Design review of a nanobody against Pediococcus dihydrofolate reductase

The target was dihydrofolate reductase from Pediococcus: MITMIWAEDDRHGIGRQQSIPWHIPDDMAFFRQTTLDHSVIMGRKTFESIGRPLPRRTNLVLTHHPEHLPSEVRGFSSYEELLASLTKTEKHFVIGGSAVYHKLMPVADELLITKVTGDFQCDVFAPVVDKQKFTLQEERPGKSVPGVPDHVFQQWIRRN

The starting nanobody, numbered sequentially rather than by an antibody scheme, was: EVQLVESGGGVVQPGGSLRLSCAASGFLVSDYNLYWYRQAAGIERELIASITYNDKIDYVDSVKGRFTISRDNSENTMYLQMNSLRAEDTGLYYCATKEPYYGYARLVWGQGTLVTVSS

The two are predicted to dock like this:
Amino acid sequence: MITMIWAEDDRHGIGRQQSIPWHIPDDMAFFRQTTLDHSVIMGRKTFESIGRPLPRRTNLVLTHHPEHLPSEVRGFSSYEELLASLTKTEKHFVIGGSAVYHKLMPVADELLITKVTGDFQCDVFAPVVDKQKFTLQEERPGKSVPGVPDHVFQQWIRRN
Amino acid sequence: EVQLVESGGGVVQPGGSLRLSCAASGFLVSDYNLYWYRQAAGIERELIASITYNDKIDYVDSVKGRFTISRDNSENTMYLQMNSLRAEDTGLYYCATKEPYYGYARLVWGQGTLVTVSS
């Protein structure tokens, strides 16, 4: 099962100047708890931005130079090799960046999208969800906290 | 929730020693990269010591040989042993870690503990 997970603003923005421009503790906790004890799929630039393997997760990294990764990280030089390594009985979360989201969208079974209210002037964007290929299965409000942007958690499921 | 609480700051004479503690909750110190920063009055916070999840340690030149970073996984606590303290070591000391958040990492800070080196 391949799940894409990201948070986006009103303009589908996911980052600005190599960071996330909002602070939403509820969503940080959601990301950690959702991906914990599962595998995470990311590009090389995303891995370098995080600066270490995500703890208690199997880290799968797309890179032309897998020999440069720490030994506990699984590196792949092609999307085909990565996809061939995935088991159908486990959950696999695509956590970025933008290029990886776009490339793997055709094989994603599920999208977990946090919709953040506002325009945060992002310079990196998520794919636009094709509603002919995905159905919004569930939407629930995020925790309302003064000074924290309003947000909702969406689950999208691929249409048969 | 990822949280950090510093303690052990105080007033000490030049040449003295002090041990700072950073108690972690919501994560295991063995799994994270951990950092000590300091902030003197009117200056930006500066990184002074780090220890990676796989025990690689680094120091800035101004503290190397005088300060020792360590962690105790059984107490879930990081330490900074500060020896041969100088007046220029006076400042607010913060511990920090980086929490992954989608394709990025966000620094999480403690509240700081004040170290004053004066006679």
């Amino acid at each position: 099962m391949i799940t894409m997970i990201w948070a986006e603003d009103d303009r589908h923005g996911i980052g600005r100047q190599q960071s996330i421009p909002w602070h939403i503790p509820d969503d940080m906790a959601f990301f950690r708890q959702t991906t914990l004890d599962h595998s995470v799929i990311m590009g090389r630039k995303t891995f370098e931005s995080i600066g270490r393997p995500l703890p208690r997760r199997t880290n799968l990294v797309l890179t032309h130079h897998p020999e440069h990764l720490p030994s506990e990280v699984r590196g792949f030089s092609s999307y085909e090799e990565l996809l061939a390594s995935l088991t159908k009985t486990e959950k696999h979360f695509v956590i970025g960046g933008s290029a990886v989201y776009h490339k793997l969208m055709p094989v994603a079974d599920e999208l977990l999208i946090t919709k953040v209210t506002g325009d945060f002037q992002c310079d990196v964007f998520a794919p636009v969800v094709d509603k002919q290929k995905f159905t919004l299965q569930e939407e629930r409000p995020g925790k309302s906290v003064p000074g924290v942007p309003d947000h909702v958690f969406q689950q999208w499921i691929r249409r048969n | 929730e990822v949280q950090l609480v510093e303690s052990g700051g105080g007033v000490v004479q030049p040449g003295g020693s002090l041990r700072l503690s950073c108690a972690a909750s919501g994560f295991l110190v063995s799994d994270y990269n951990l950092y000590w920063y300091r902030q003197a009055a009117g200056i930006e916070r500066e990184l002074i010591a780090s220890i990676t999840y796989n025990d690689k340690i680094d120091y800035v030149d101004s503290v190397k040989g005088r300060f020792t970073i360590s962690r105790d996984n059984s107490e879930n606590t990081m330490y900074l042993q500060m020896n041969s303290l100088r007046a220029e070591d006076t400042g607010l000391y913060y511990c920090a870690t980086k929490e992954p958040y989608y394709g990025y990492a966000r620094l999480v800070w403690g509240q700081g503990t004040l170290v004053t080196v004066s006679s």

All complexes described here were modelled, and the binding outcomes were predicted from them, not measured.

The first variant carried Tyr101Arg in the binder's CDR3. The tyrosine had rested against target Ile20, Asp27 and Met28 and hydrogen-bonded to Trp22 and Asp27. Predicted affinity was lower, so the starting sequence remained the working design. Arginine still reached target Ile20 and Met28 but made neither hydrogen bond. A positive charge might seem to suit Asp27, but the site apparently preferred a ring holding a hydroxyl in position.

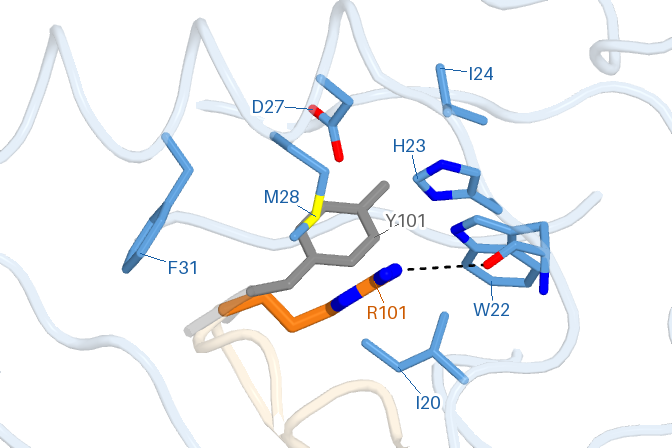
Tyr101Arg near target Ile20, Trp22, Asp27 and Met28, with the old side chain gray, the new one orange and target residues blue. Dashes in these pictures mark polar contacts in a single prediction; the text goes by what most predictions agree on, which may be fewer bonds.

Gly103Ser changed a CDR3 glycine whose backbone hydrogen-bonded to that of target Ile95. Predicted affinity came out higher, and this variant became the working design. Serine kept that bond and added one from its backbone to target Thr46. Binder Asn33 gained a hydrogen bond to target Gly51, as did binder Lys98 and Ala105 to target Ser49, while CDR1 lost its contacts with target Arg32 and Pro55. Replacing a flexible glycine may have steadied the loop in a favorable position.

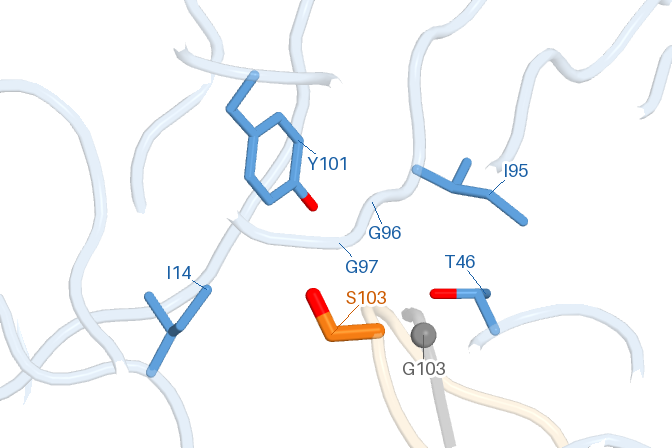
Gly103Ser with target Thr46, Ile95, Gly96 and Gly97.

The next variant combined Asn54Gly in CDR2 with Tyr104Phe and Ala105Ser in CDR3. Asn54 had no lasting contact, Tyr104 lay against target Gly15, Gln18, Ser19 and Ile20, and Ala105 touched target Ile50 and bonded through its backbone to Ser49. Predicted affinity was lower, and the set was dropped. Gly54 found no partner and Phe104 kept the tyrosine's contacts, but Ser105 only grazed the target. Hydrogen bonds from binder Asn33, Tyr53 and Lys98 also disappeared. The looser fit at position 105 was a plausible cause, though it was not tested alone.

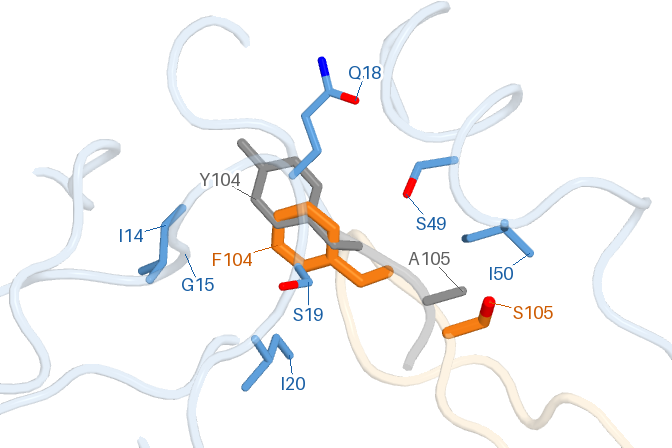
Tyr104Phe and Ala105Ser with target Gln18, Ser19, Ile20, Ser49 and Ile50.

Tyr104His changed only the ring lying against target Gly15 and Gln18 through Ile20. Predicted affinity was about the same, and tyrosine was retained. Histidine lost Gly15 but kept the rest, suggesting that a smaller, more polar ring could cover this target loop adequately.

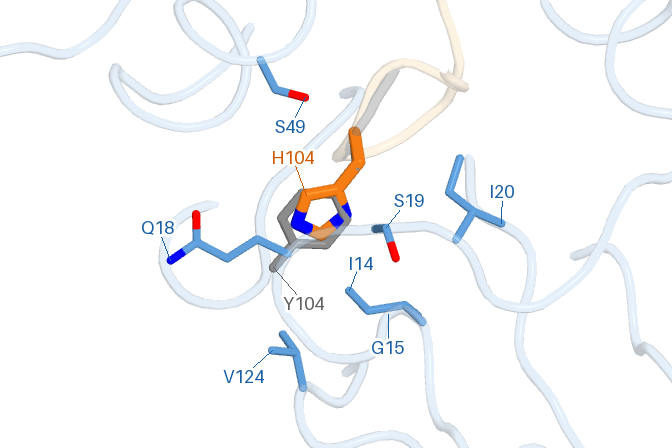
Tyr104His with target Gly15, Gln18, Ser19 and Ile20.

Lys98Ser, Tyr101Asn and Tyr102Ser were made together in CDR3. Lys98 had bonded to the backbone of target Ser49, and Tyr101 to target Trp22 and Asp27. Binder Tyr102 had sat among target Ile5, Trp6, Ala7 and Phe31, also bonding to Asp27. Predicted affinity was far lower, and the variant was discarded. It could not be placed reliably on the target, so its contacts were unknown. Small polar residues probably could not fill the largely hydrophobic space the rings had occupied, although losing the lysine may also have mattered.

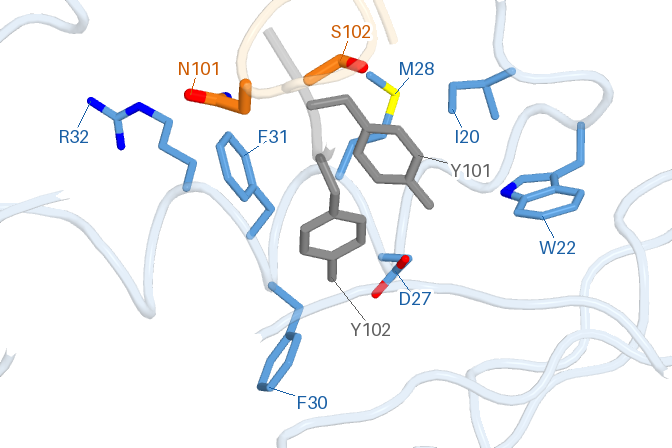
Tyr101Asn and Tyr102Ser laid onto the earlier design's pose, with target Ile20, Trp22, Asp27 and Phe31.

In CDR1, Tyr32Leu replaced a side chain that only brushed target Arg52. Predicted affinity was essentially unchanged, and the mutation was not kept. Leucine made similarly slight contact, which probably explained the tolerance. A new hydrogen bond between binder Glu1 and target His23 brought no evident benefit.

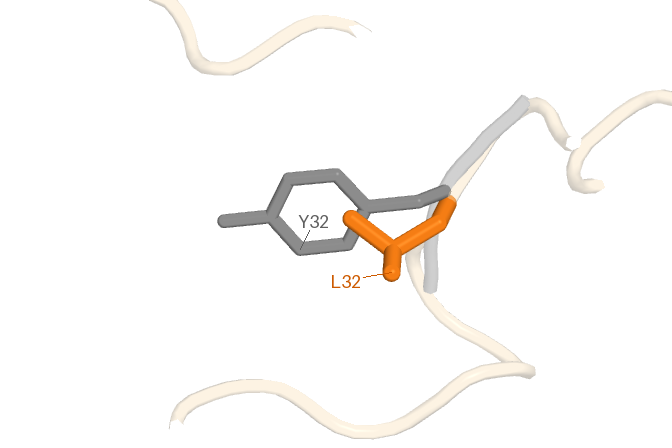
Tyr32Leu, with no target residue close enough to be drawn.

Another variant joined Tyr53Trp in CDR2 to Pro100Ala and Arg106Tyr in CDR3. Tyr53 had lain against target Arg52 and Pro53 and bonded to Glu72. Pro100 had touched target Ile50 and Leu54, while Arg106 had touched target Met28 and bonded to His23. Predicted affinity was higher, and all three mutations entered the working design.

Trp53 gave up the hydrogen bond but extended across target Arg52 and Pro53 to Pro70. Ala100 kept only target Ile50, and Tyr106 only target Met28. Binder Gly26, Asp31 and Tyr32 engaged target Arg32, Pro55 and Arg52, respectively, although some contacts elsewhere were lost. The broad indole may have suited this proline-rich surface, but the gain could not be assigned to any one mutation.

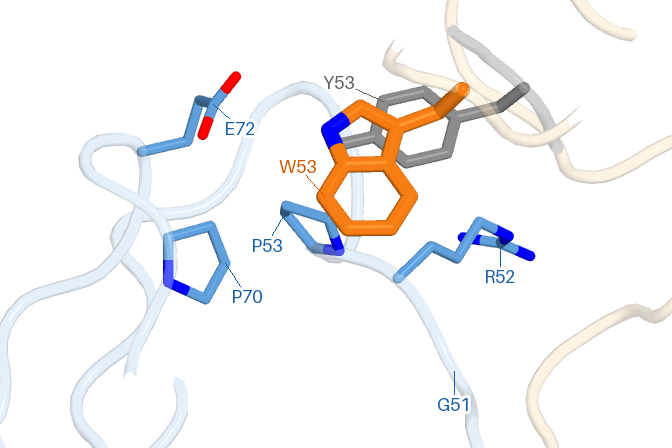
Tyr53Trp with target Arg52, Pro53, Pro70 and Glu72.

Gly26Tyr added a ring in CDR1 where the backbone had hydrogen-bonded to target Arg32. Predicted affinity stayed about level, and glycine remained. The tyrosine hardly reached Arg32 and the bond was gone, suggesting that this contact contributed little.

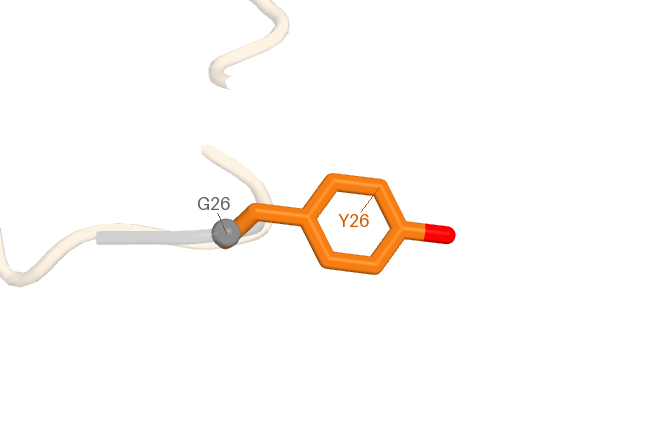
Gly26Tyr, with no target residue near enough to be shown.

Trp53Val, Ser103Lys and Tyr104Met came next. Trp53 had covered target Arg52, Pro53 and Pro70, Ser103 had bonded to the backbone of target Ile95, and Tyr104 had lined target Gly15 and Gln18 through Ile20. This combination gave far lower predicted affinity and was set aside. Val53 merely skimmed target Arg52, and Met104 retained only target Ile20. Lys103 lost the Ile95 bonds, instead lying against target Gln18 through Ile20 and Thr46, with a backbone bond to Ser49. Removing two aromatic surfaces while lengthening a small side chain probably disturbed the fit in several places.

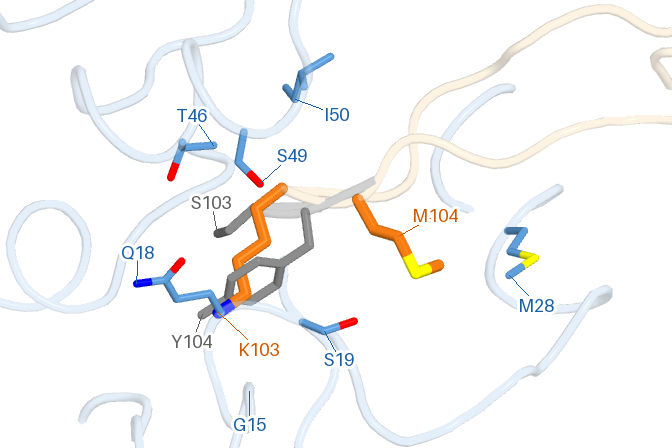
Ser103Lys and Tyr104Met with target Gly15, Gln18, Ser19, Thr46 and Ser49.

Tyr101Asp replaced the CDR3 ring that touched target Ile20 and Met28 and bonded to Trp22 and Asp27. Predicted affinity was lower, so tyrosine stayed. Aspartate still touched Ile20 and Met28, but lost both bonds and brought its negative charge close to target Asp27. Repulsion may have added to the cost. Since arginine had also fared worse here, the likelier common cause was the missing ring and hydroxyl.

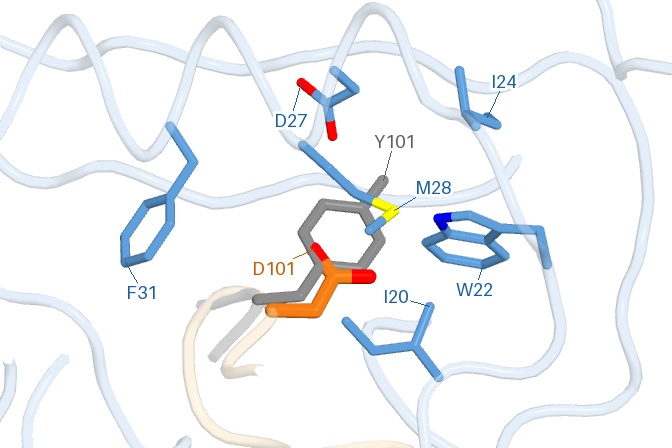
Tyr101Asp with target Ile20, Trp22, Asp27 and Met28.

Asn33Arg altered the CDR1 residue that hydrogen-bonded to the backbone of target Gly51. The result was lower predicted affinity, and the working design stood. Arginine made only glancing contact with target Gly51 and Arg52, probably being too long to reproduce the bond. A new salt bridge between binder Glu99 and target Arg32 did not make up the difference.

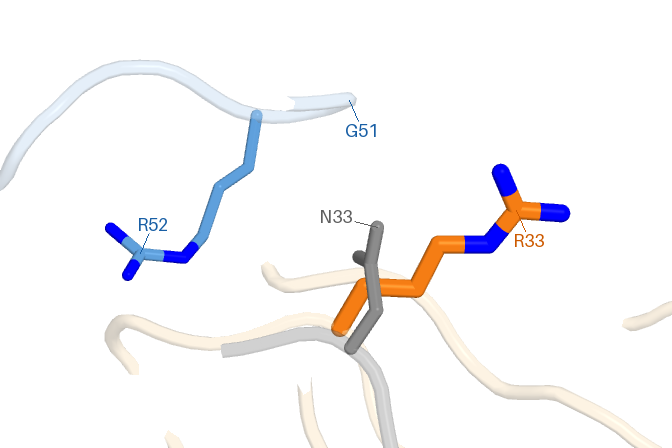
Asn33Arg with target Gly51 and Arg52.

Asn33Gly removed the same side chain from beside target Gly51. Predicted affinity was again lower, and asparagine was kept. Glycine made no hydrogen bond and scarcely met target Arg52. With both a longer and a shorter residue disfavored, the asparagine's bond to the target backbone appeared to be what mattered.

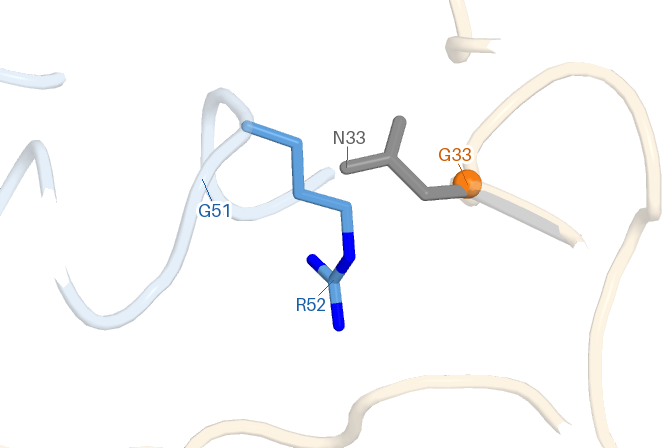
Asn33Gly with target Gly51 and Arg52.

Asp31Ser and Tyr32Phe in CDR1 were combined with Glu99Asp in CDR3. Asp31 had touched target Pro55, while Tyr32 leaned on target Arg52 and binder Glu99 formed a salt bridge with it. The variant had lower predicted affinity and was not carried forward. Ser31 kept its contact and Phe32 reached both target Arg52 and Pro55, but Asp99 lost the salt bridge, and binder Gly26 lost its backbone bond. The shorter acid probably could not reach far enough, though its effect was not isolated.

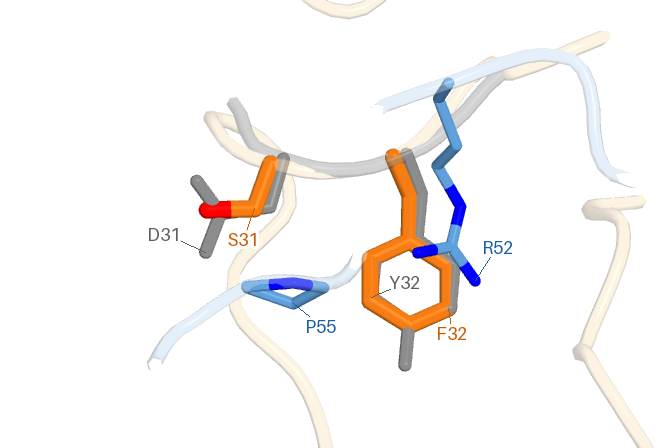
Asp31Ser and Tyr32Phe with target Arg52 and Pro55.

Asp31Ile, Asn33Asp and Tyr104Trp changed residues that had contacted, in turn, target Pro55, the Gly51 backbone, and Gly15 with Gln18 through Ile20. Predicted affinity was far lower, and none was kept. Ile31 stayed on Pro55, and Trp104 added contact with target Val124 and a bond to the backbone of Ile14. However, Asp33 lost the Gly51 bond, and binder Tyr102 lost target Ile20. Aspartate lacks asparagine's hydrogen-bond donor, and the bulky tryptophan may have shifted CDR3. Either could have outweighed the added contacts.

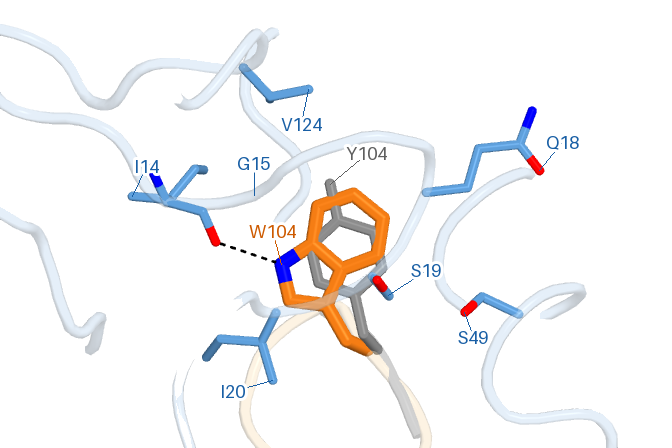
Tyr104Trp with target Ile14, Gly15, Gln18, Ile20 and Val124.

Trp53Ala, Tyr101Val and Tyr102Lys replaced the tryptophan on target Arg52, Pro53 and Pro70 and both tyrosines bonded to target Asp27. Predicted affinity was much lower, leaving the working design in place. No dependable binding arrangement emerged. As with the earlier variant lacking both tyrosines, the loss of these rings was a likely cause, but a third mutation again clouded the attribution.

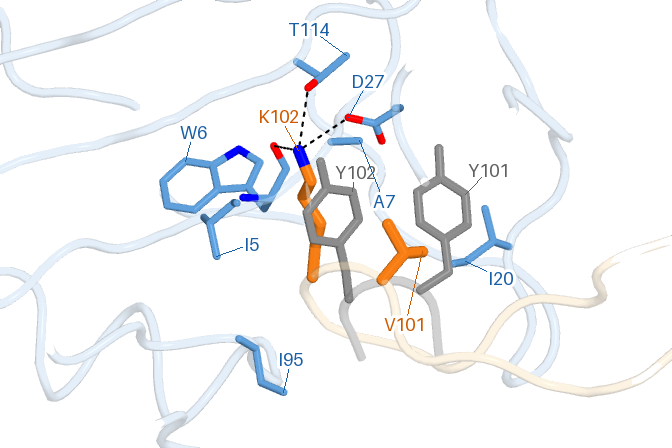
Tyr101Val and Tyr102Lys with target Ile5, Trp6, Ala7, Ile20 and Asp27.

Tyr32Trp, Asn33Ser and Glu99Gln changed the binder's ring against target Arg52, its hydrogen bond to target Gly51 and its salt bridge to Arg52. Far lower predicted affinity ruled this variant out. Trp32 spread over target Arg52, Leu54 and Pro55, but neither Ser33 nor Gln99 held a steady contact. Binder Trp53 also left target Pro70, and Ser103 lost the bond between its backbone and that of target Ile95. Extra aromatic packing apparently could not replace well-placed polar interactions.

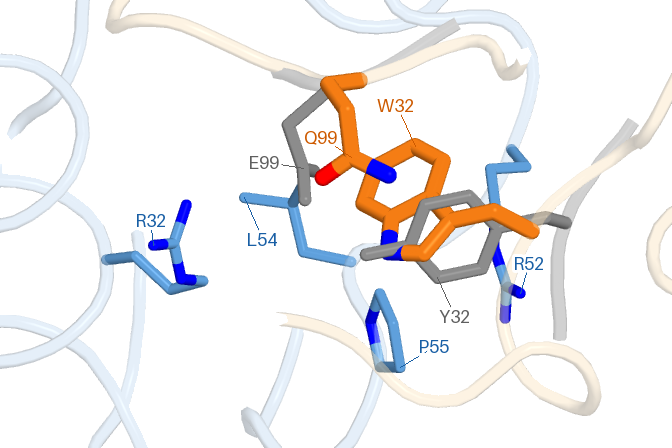
Tyr32Trp and Glu99Gln with target Arg32, Arg52, Leu54 and Pro55.

The best design overall carried Tyr53Trp, Pro100Ala, Gly103Ser and Arg106Tyr. Its predicted affinity was far higher than that of the starting nanobody, and its interface was modelled with confidence.

Its sequence was: EVQLVESGGGVVQPGGSLRLSCAASGFLVSDYNLYWYRQAAGIERELIASITWNDKIDYVDSVKGRFTISRDNSENTMYLQMNSLRAEDTGLYYCATKEAYYSYAYLVWGQGTLVTVSS

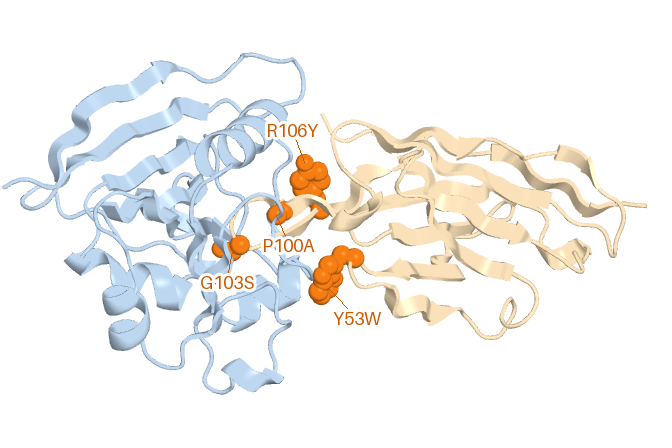
The final complex, with the target pale blue, the binder pale orange and side chains that differ from the start as orange spheres.

Against this target, the predictions favored a CDR3 with tyrosines at 101 and 102, their rings against hydrophobic residues and both hydrogen-bonded to target Asp27. Single mutations supported binder Tyr101, whereas the case for Tyr102 rested on its contacts and on combined mutations. Serine was preferred to glycine at 103, beside target Ile95, and either tyrosine or histidine served at 104. Around target Gly51 and Arg52, the predictions favored binder Asn33 for its hydrogen bond and, less certainly, Glu99 for its salt bridge. Binder Trp53, Ala100 and Tyr106 were favored as a set, while positions 26 and 32 each tolerated a substitution without benefit.

The predictions argued against arginine or aspartate at binder position 101, replacing Asn33, and removing the tyrosines at 101 and 102 together. Combined mutations also cast doubt on a long charged residue at 103 and on shortening or neutralizing Glu99. Variants with tryptophan at 32 or 104 gained packing yet had far lower predicted affinity, so added bulk appeared a poor trade for the polar contacts lost alongside it.